A glutamate, the first of three set close together in one loop, marked the site studied here. Beside this acidic stretch lay a hydrophobic patch bordered by helices. The target was an HTH gntR-type domain-containing protein from Coriobacteriia, and the binder was a nanobody. All structures and outcomes described here were computed, and none was measured in an experiment.

Target sequence: MPIWLQLRHRLVYLIESGLFEEGERLPTVRELSVSLGINYNTVSKVYQDIERDGYINSKRGKGTFVSQIASRGEAGVKDEAETLTDDYIRRCLELGIPLSQIASLLEGRLEVANGSC

Starting nanobody: QVQLQESGGGLVQAGGSLRLSCAVSGSISSINLVGWYRQAPGKQREFVASITKSGRTNYRDSVKGRFTISRDNAKNTVYLQMNSLKPEDTAVYYCNAISVDAATVYTEYVYWGQGTQVTVSS

The predicted pose of the binder on its target:
Amino acid sequence: MPIWLQLRHRLVYLIESGLFEEGERLPTVRELSVSLGINYNTVSKVYQDIERDGYINSKRGKGTFVSQIASRGEAGVKDEAETLTDDYIRRCLELGIPLSQIASLLEGRLEVANGSC
Amino acid sequence: QVQLQESGGGLVQAGGSLRLSCAVSGSISSINLVGWYRQAPGKQREFVASITKSGRTNYRDSVKGRFTISRDNAKNTVYLQMNSLKPEDTAVYYCNAISVDAATVYTEYVYWGQGTQVTVSS
Repeated sequence: MPIWLQLRHRLVYLIESGLFEEGERLPTVRELSVSLGINYNTVSKVYQDIERDGYINSKRGKGTFVSQIASRGEAGVKDEAETLTDDYIRRCLELGIPLSQIASLLEGRLEVANGSC
Repeated sequence: QVQLQESGGGLVQAGGSLRLSCAVSGSISSINLVGWYRQAPGKQREFVASITKSGRTNYRDSVKGRFTISRDNAKNTVYLQMNSLKPEDTAVYYCNAISVDAATVYTEYVYWGQGTQVTVSS
């Protein structure tokens, strides 16, 4: 998955989950570019894209903020969950794990996460 | 670093009330989300309630209307007020906190308390 799409999904997740709330200030394009080591234009593209979709708004001289109208619809969360799942499957295949075993691997890890307390 | 300490658990009869507390060491203002989870013996840990930095709440459907999550920033404490308790609410209740590093947006710090037992007798 391209880096700009990964960053887009991450920021949308943070906004839709409520970890970044309405009115919160995001890092500037430059700040995030520096801290992530990602090209300025890549981060700028992501910010323009999610601003167009209503997740953030820019106020000249004041910064970039999470929008009140940001979508919290189930469709956005579902798309992010599907992306994460596809990446898991792809990485498993790269490790040589057959498609037929990926579900049972996940089930085993879920049991460990739930049962160890 | 952040540590979470639950208190307020105990034995109560059905229909009764308890208030759980989650004391946060350090500044609660740096925490993006605080939640309560519960786990009964032989069952998966399940979400109960959460509260954001700004006070926005979310609840599991089965506790909605009976449980109330709140936070007191001055005391660095999150509360779970549990009313109209039922035997099926019996579980160990865990406090959970999530902090996201705003500079990177990718780094999450996840904290769990040790849990407090809630037992509801019929």

Residues are numbered sequentially along each chain, not by an antibody scheme, and substitutions always belong to the nanobody. Initially, its CDR2 loop met that glutamate, target Glu21, while CDR1 rested on target Leu19. CDR3 covered the hydrophobic patch, with nanobody Glu108 forming a salt bridge to target Arg10. Each candidate was built from the running best and compared with it.

## Candidate 1: positions 54 and 100

Ser54 to Val with Val100 to Phe was predicted to diminish binding sharply, and both were discarded. No reliable pose emerged. In CDR2, Ser54 had hydrogen-bonded to target Glu21, which a valine side chain cannot do. In CDR3, Val100 had nestled against target Leu14, Leu19 and Phe20, where a ring may have been too bulky.

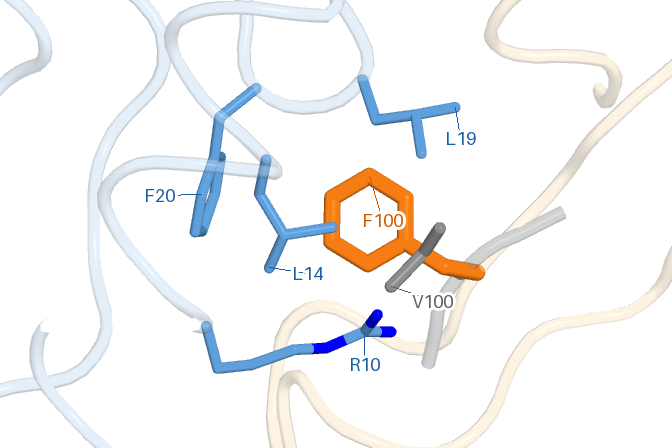
Val100 to Phe near target Leu14, Leu19 and Phe20, with the old side chain gray, the new one orange and target residues blue. Dashes in these pictures mark polar contacts in a single prediction; the text follows the consensus of the predictions, so the two can differ.

## Candidate 2: positions 98 and 106

Ile98 to Leu and Tyr106 to Asp, both in CDR3, were predicted to diminish binding greatly and were dropped. The complex could not be placed with confidence. Ile98 had touched target Leu19, and Tyr106 had lain against target Leu7, Arg10 and Leu36. A short, charged aspartate probably covered those leucines poorly.

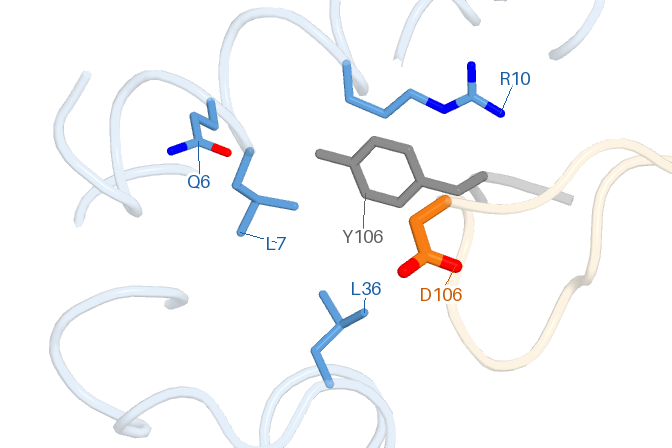
Tyr106 to Asp beside target Leu7, Arg10 and Leu36.

## Candidate 3: positions 56 and 104

Arg56 to Glu with Thr104 to Val brought a large predicted loss of binding, so the starting design stood. There was no dependable pose. Arg56 had only grazed target Glu21 and Glu22, and Thr104 target Leu32, Ser35 and Leu36. Such light contacts did not explain the loss, although charge repulsion from the acidic loop was plausible.

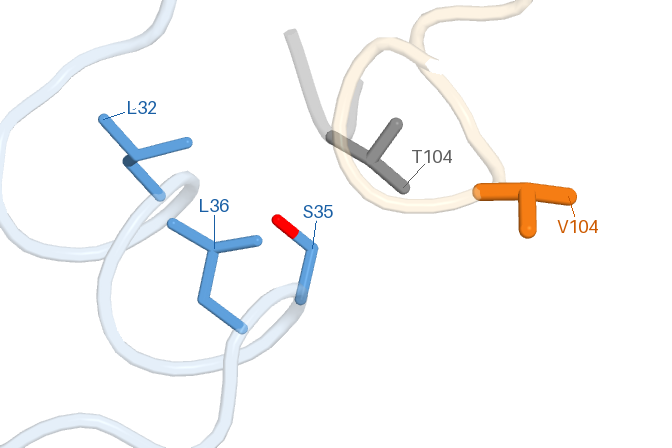
Thr104 to Val, overlaid on the earlier pose, near target Leu32, Ser35 and Leu36.

## Candidate 4: positions 33 and 106

Leu33 to Arg and Tyr106 to Phe were predicted to boost binding, and both entered the running best. In CDR1, Arg33 kept the contact with target Leu19 and added a hydrogen bond to the backbone of target Ser17. Phe106 gave up the bond to the backbone of target Leu7 but retained the ring contacts, suggesting that the hydroxyl was dispensable.

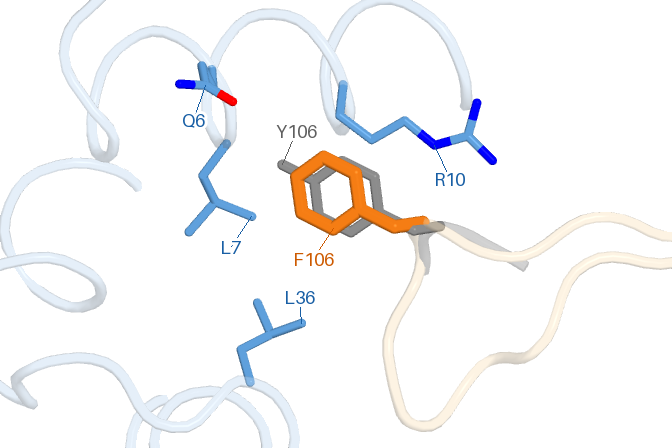
Tyr106 to Phe among target Leu7, Arg10 and Leu36.

## Candidate 5: positions 54, 58 and 105

Ser54 to Met, Asn58 to Arg and Val105 to Leu left predicted binding essentially unchanged and were not retained. Met54 traded a side-chain hydrogen bond to target Glu21 for packing against Glu21 and Glu24, while Arg58 merely brushed target Asp79. Leu105 exchanged target Leu11 for Leu14 and Pro27. Gains and losses may have cancelled.

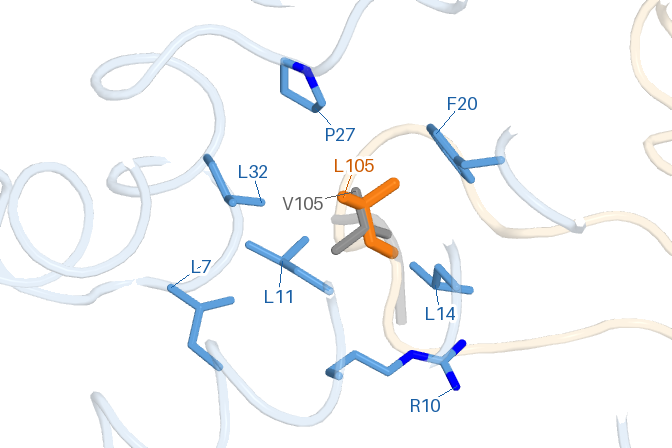
Val105 to Leu amid target Leu11, Leu14, Phe20, Pro27 and Leu32.

## Candidate 6: positions 52 and 106

Thr52 to Val with Phe106 to Tyr was predicted to diminish binding, and neither was kept. Tyr106 regained its hydrogen bond to the backbone of target Leu7. In CDR2, Val52 still touched target Glu21 but could no longer hydrogen-bond to it. Keeping threonine's bulk without its polarity may have been unfavorable beside a carboxylate.

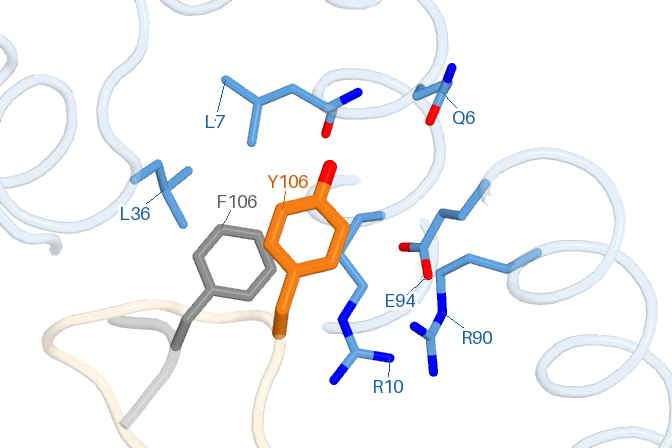
Phe106 to Tyr near target Leu7, Arg10 and Leu36.

## Candidate 7: positions 54 and 100

Ser54 to Ile and Val100 to Asp were predicted to diminish binding severely and were set aside. No trustworthy pose was obtained. Isoleucine removed the hydroxyl facing target Glu21, and aspartate put a charge where valine had met target Leu14, Leu19 and Phe20. Burying that charge was probably costly, though its effect was not isolated.

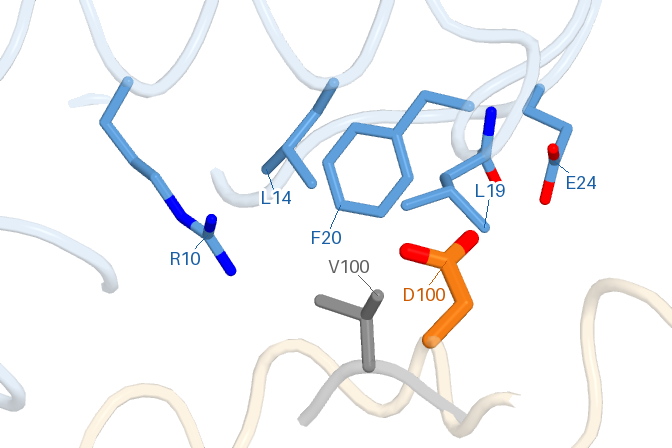
Val100 to Asp, overlaid on the earlier pose, near target Leu14, Leu19 and Phe20.

## Candidate 8: positions 52, 58 and 105

Thr52 to Gly, Asn58 to Arg and Val105 to Leu were together predicted to boost binding, giving a new running best. Gly52 largely withdrew from target Glu21, and nanobody Arg33 formed a salt bridge with it, shifting its backbone partner from target Ser17 to Gly18. Where Asn58 had made no stable contact, Arg58 hydrogen-bonded to the backbone of target Glu16, Ser17 and Lys78. Leu105 again reached target Leu14 and Pro27, while nanobody Lys53 lost its salt bridge to target Glu24. Since candidate 5 had shared Arg58 and Leu105 without benefit, the room freed by glycine may have mattered.

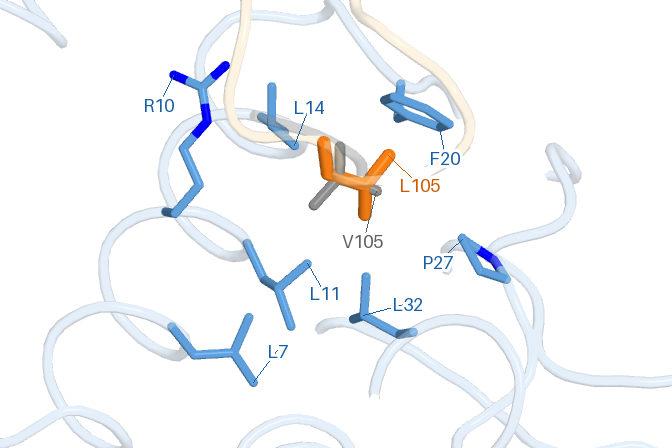
Val105 to Leu beside target Leu14, Phe20, Pro27 and Leu32.

## Candidate 9: positions 58 and 106

Arg58 to Val with Phe106 to Asp diminished predicted binding and was not adopted. The pose shifted, and Val58 touched target Gly73 in place of the arginine's hydrogen-bond network. Asp106 lost target Leu7 and Leu36 and scarcely reached Arg10, so opposite charge apparently did not replace the ring's coverage.

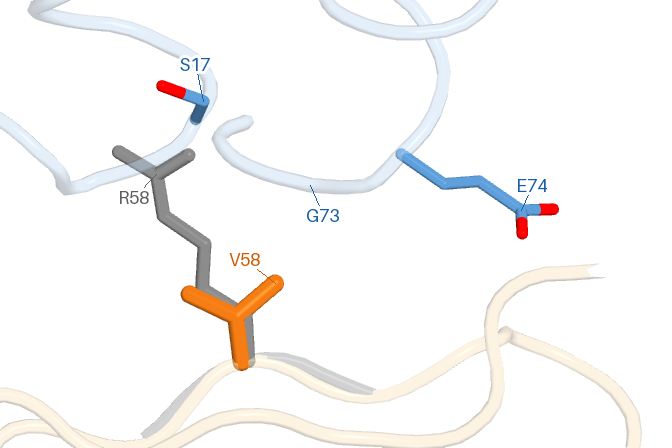
Arg58 to Val near target Ser17 and Gly73, with the old binder overlaid on the new pose.

## Candidate 10: positions 52 and 54

Gly52 to Thr and Ser54 to Thr were predicted to diminish binding, leaving the running best in place. Thr54 preserved serine's contacts, and Thr52 recovered its hydrogen bond to target Glu21. Nanobody Lys53 regained its salt bridge, but nanobody Arg33 lost target Glu21 and Gly18. This suggested that a side chain at position 52 competed with Arg33 for the glutamate.

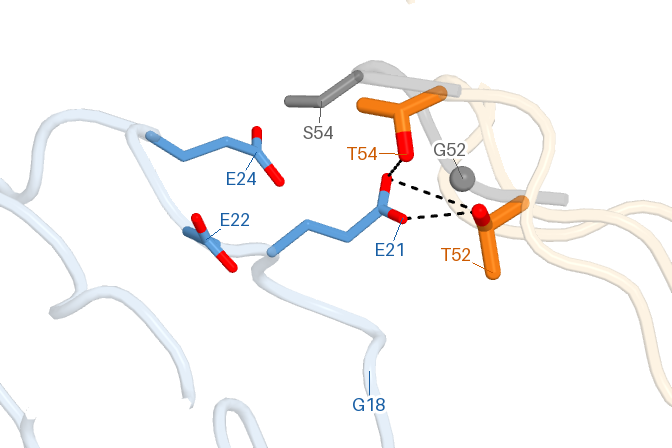
Ser54 to Thr and Gly52 to Thr beside target Gly18, Glu21 and Glu24.

## Candidate 11: positions 33, 58 and 106

Arg33 to Leu, Arg58 to Asn and Phe106 to Tyr were predicted to diminish binding steeply, and all were rejected. Leu33 retained only target Leu19, Asn58 had no lasting partner, and Tyr106 kept the ring contacts. Losing the polar contacts of both arginines seemed the likeliest cause.

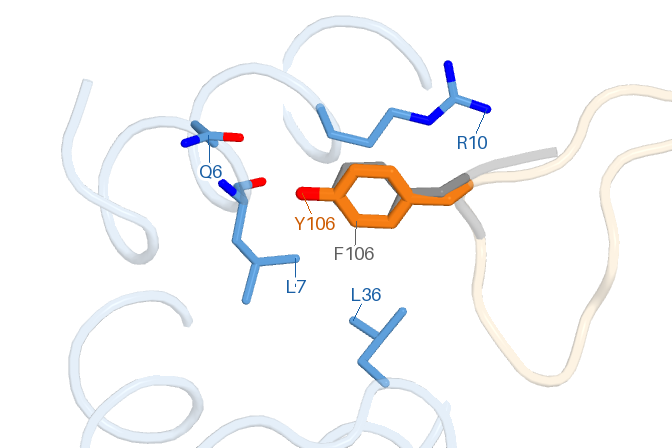
Phe106 to Tyr alongside target Leu7, Arg10 and Leu36.

## Candidate 12: positions 58 and 106

With Arg58 to Thr and Phe106 to Asp, predicted binding fell, and the running best remained. Thr58 hydrogen-bonded to target Ser71 in a shifted pose, while Asp106 again left target Leu7 and Leu36. The resemblance to candidate 9 suggested that neither a polar nor a nonpolar short residue at 58 could rescue this pairing.

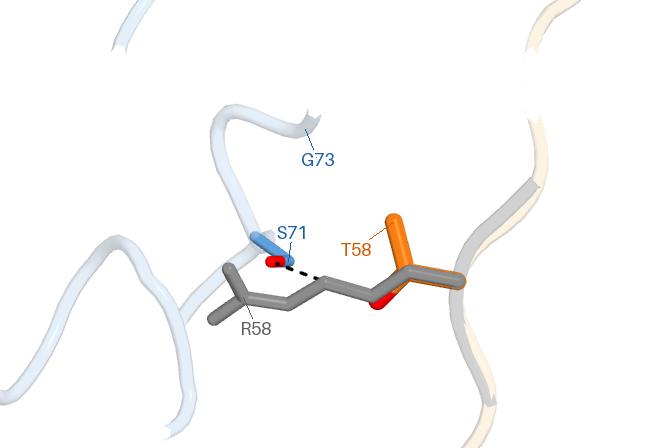
Arg58 to Thr near target Ser71 and Gly73, with the old binder overlaid on the new pose.

## Candidate 13: positions 32 and 56

Asn32 to Trp and Arg56 to Asn were predicted to diminish binding heavily and went no further. In CDR1, Trp32 reached target Phe20 but forfeited the hydrogen bond to the backbone of target Leu19, and nanobody Val100 lost Phe20, perhaps through crowding. Asn56 hardly met target Glu21, whereas arginine had lain against Glu21 and Ile69.

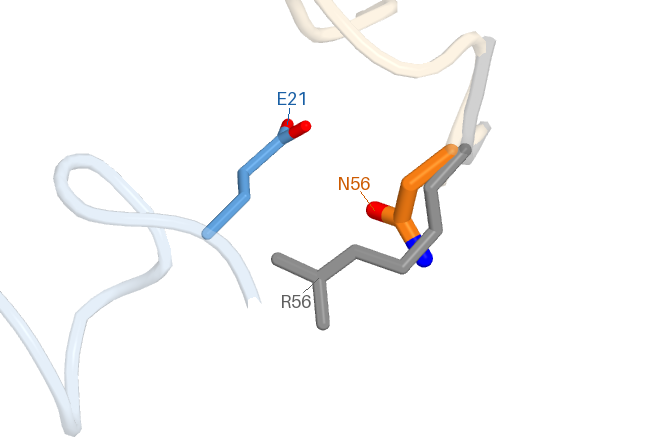
Arg56 to Asn near target Glu21, with the old binder overlaid on the new pose.

## Candidate 14: positions 33 and 105

Arg33 to Lys with Leu105 to Lys produced a large drop in predicted binding and was abandoned. As the pose moved, Lys33 paired with target Glu80 instead of Glu21. Lys105 left target Leu14, Phe20, Pro27 and Leu32 and touched only Leu36, probably because the hydrophobic pocket disfavored a charge.

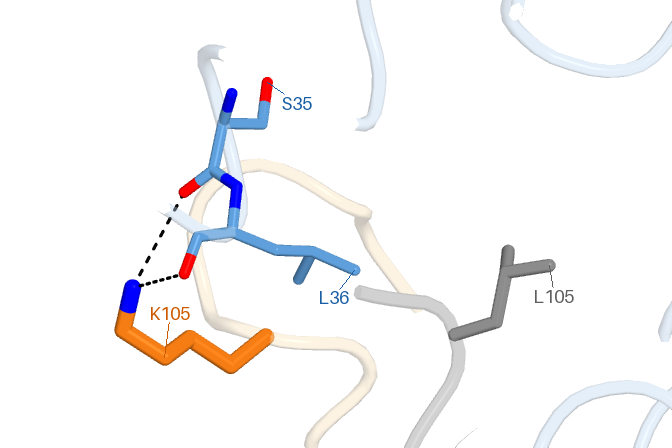
Leu105 to Lys near target Ser35 and Leu36, with the old binder overlaid on the new pose.

## Candidate 15: positions 33 and 105

Arg33 to Lys and Leu105 to Ile were predicted to diminish binding and were not carried forward. Lys33 again exchanged target Glu21 for Glu80, but Ile105 stayed in the pocket, touching target Leu11 instead of Pro27. This candidate differed from the previous one only at 105, so its milder loss favored isoleucine over lysine there.

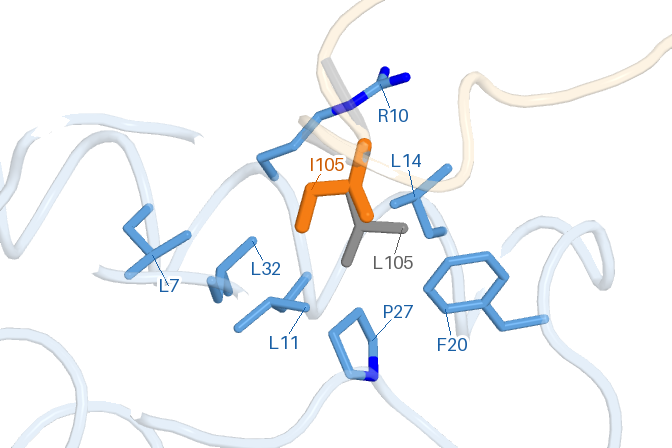
Leu105 to Ile among target Leu11, Leu14, Phe20, Pro27 and Leu32.

## Candidate 16: positions 54 and 105

Ser54 to Leu with Leu105 to Asp was predicted to diminish binding drastically, and both were discarded. Leu54 lay against target Glu21 and Glu24, but Asp105 vacated the pocket and only skimmed target Leu36. The pose shifted, and nanobody Arg33 lost its salt bridge. Charge of either sign thus appeared unsuitable at 105.

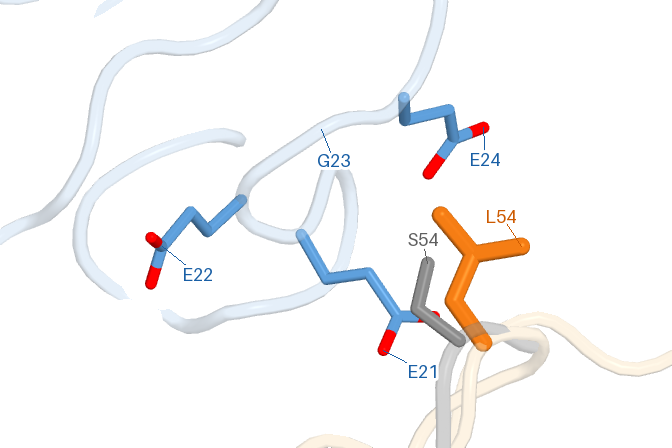
Ser54 to Leu beside target Glu21, Glu22 and Glu24.

## Candidate 17: positions 53 and 54

Lys53 to Arg and Ser54 to Met were predicted to boost binding, and both joined the running best. Arg53 formed the salt bridge to target Glu24 that lysine had lost, perhaps through its longer reach. Met54 gave up serine's side-chain hydrogen bond but lay along target Glu21 and Glu24, and nanobody Gly55 added a backbone hydrogen bond to Glu21. The two contributions could not be separated.

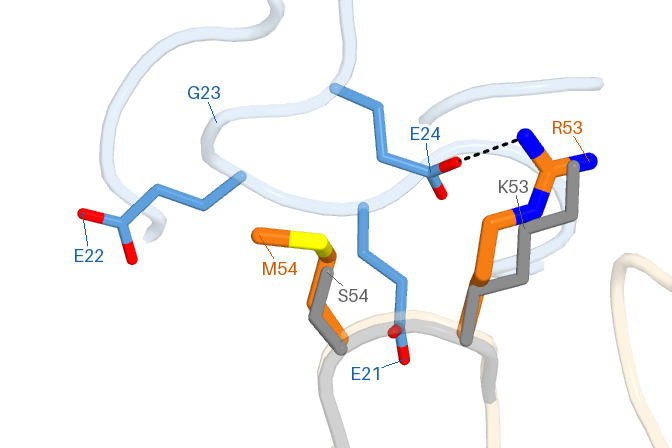
Ser54 to Met and Lys53 to Arg beside target Glu21, Glu22 and Glu24.

## The resulting design

Candidate 17 was the best overall, combining Arg33, Gly52, Arg53, Met54, Arg58, Leu105 and Phe106. It was predicted to bind far better than the starting nanobody, although its interface was modelled with only moderate confidence.

Final nanobody: QVQLQESGGGLVQAGGSLRLSCAVSGSISSINRVGWYRQAPGKQREFVASIGRMGRTRYRDSVKGRFTISRDNAKNTVYLQMNSLKPEDTAVYYCNAISVDAATLFTEYVYWGQGTQVTVSS

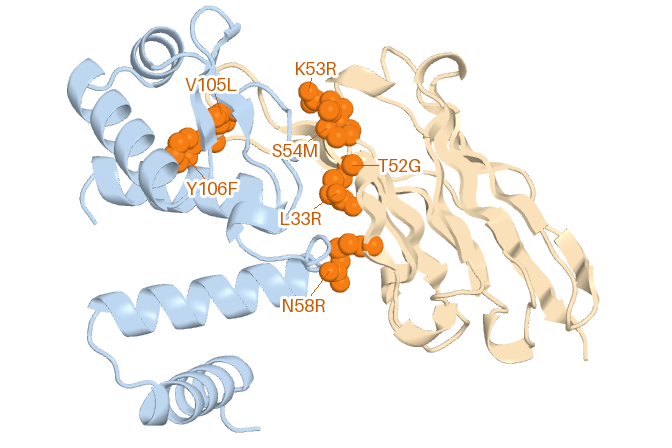
The final complex, with the target pale blue, the nanobody pale orange and side chains that differ from the start as orange spheres.

Because substitutions were tested in groups, preferences at single positions remained inferences. At the target's acidic loop, the predictions favored arginines at nanobody positions 33 and 53, paired with Glu21 and Glu24, and a glycine at 52 that seemed to leave room. The backbone of nanobody residues 53 to 56 held target Glu21, with methionine accommodated at 54 and arginine retained at 56. Nanobody Asn32 bonded to the backbone of target Leu19. Arginine was also favored at 58, although its contacts varied and it finally rested on target Val77 and Asp79.

At the hydrophobic patch, the predictions favored aliphatic residues in the nanobody, namely Ile98, Val100 and Leu105, against target Leu14, Leu19, Phe20, Pro27 and Leu32. They also favored phenylalanine at 106 over target Leu7, Arg10 and Leu36, with nanobody Glu108 still paired to Arg10. The features to avoid, as far as the predictions showed, were charge at 100, 105 or 106, bulky rings at 32 or 100, and the loss of arginine at 33, 56 or 58.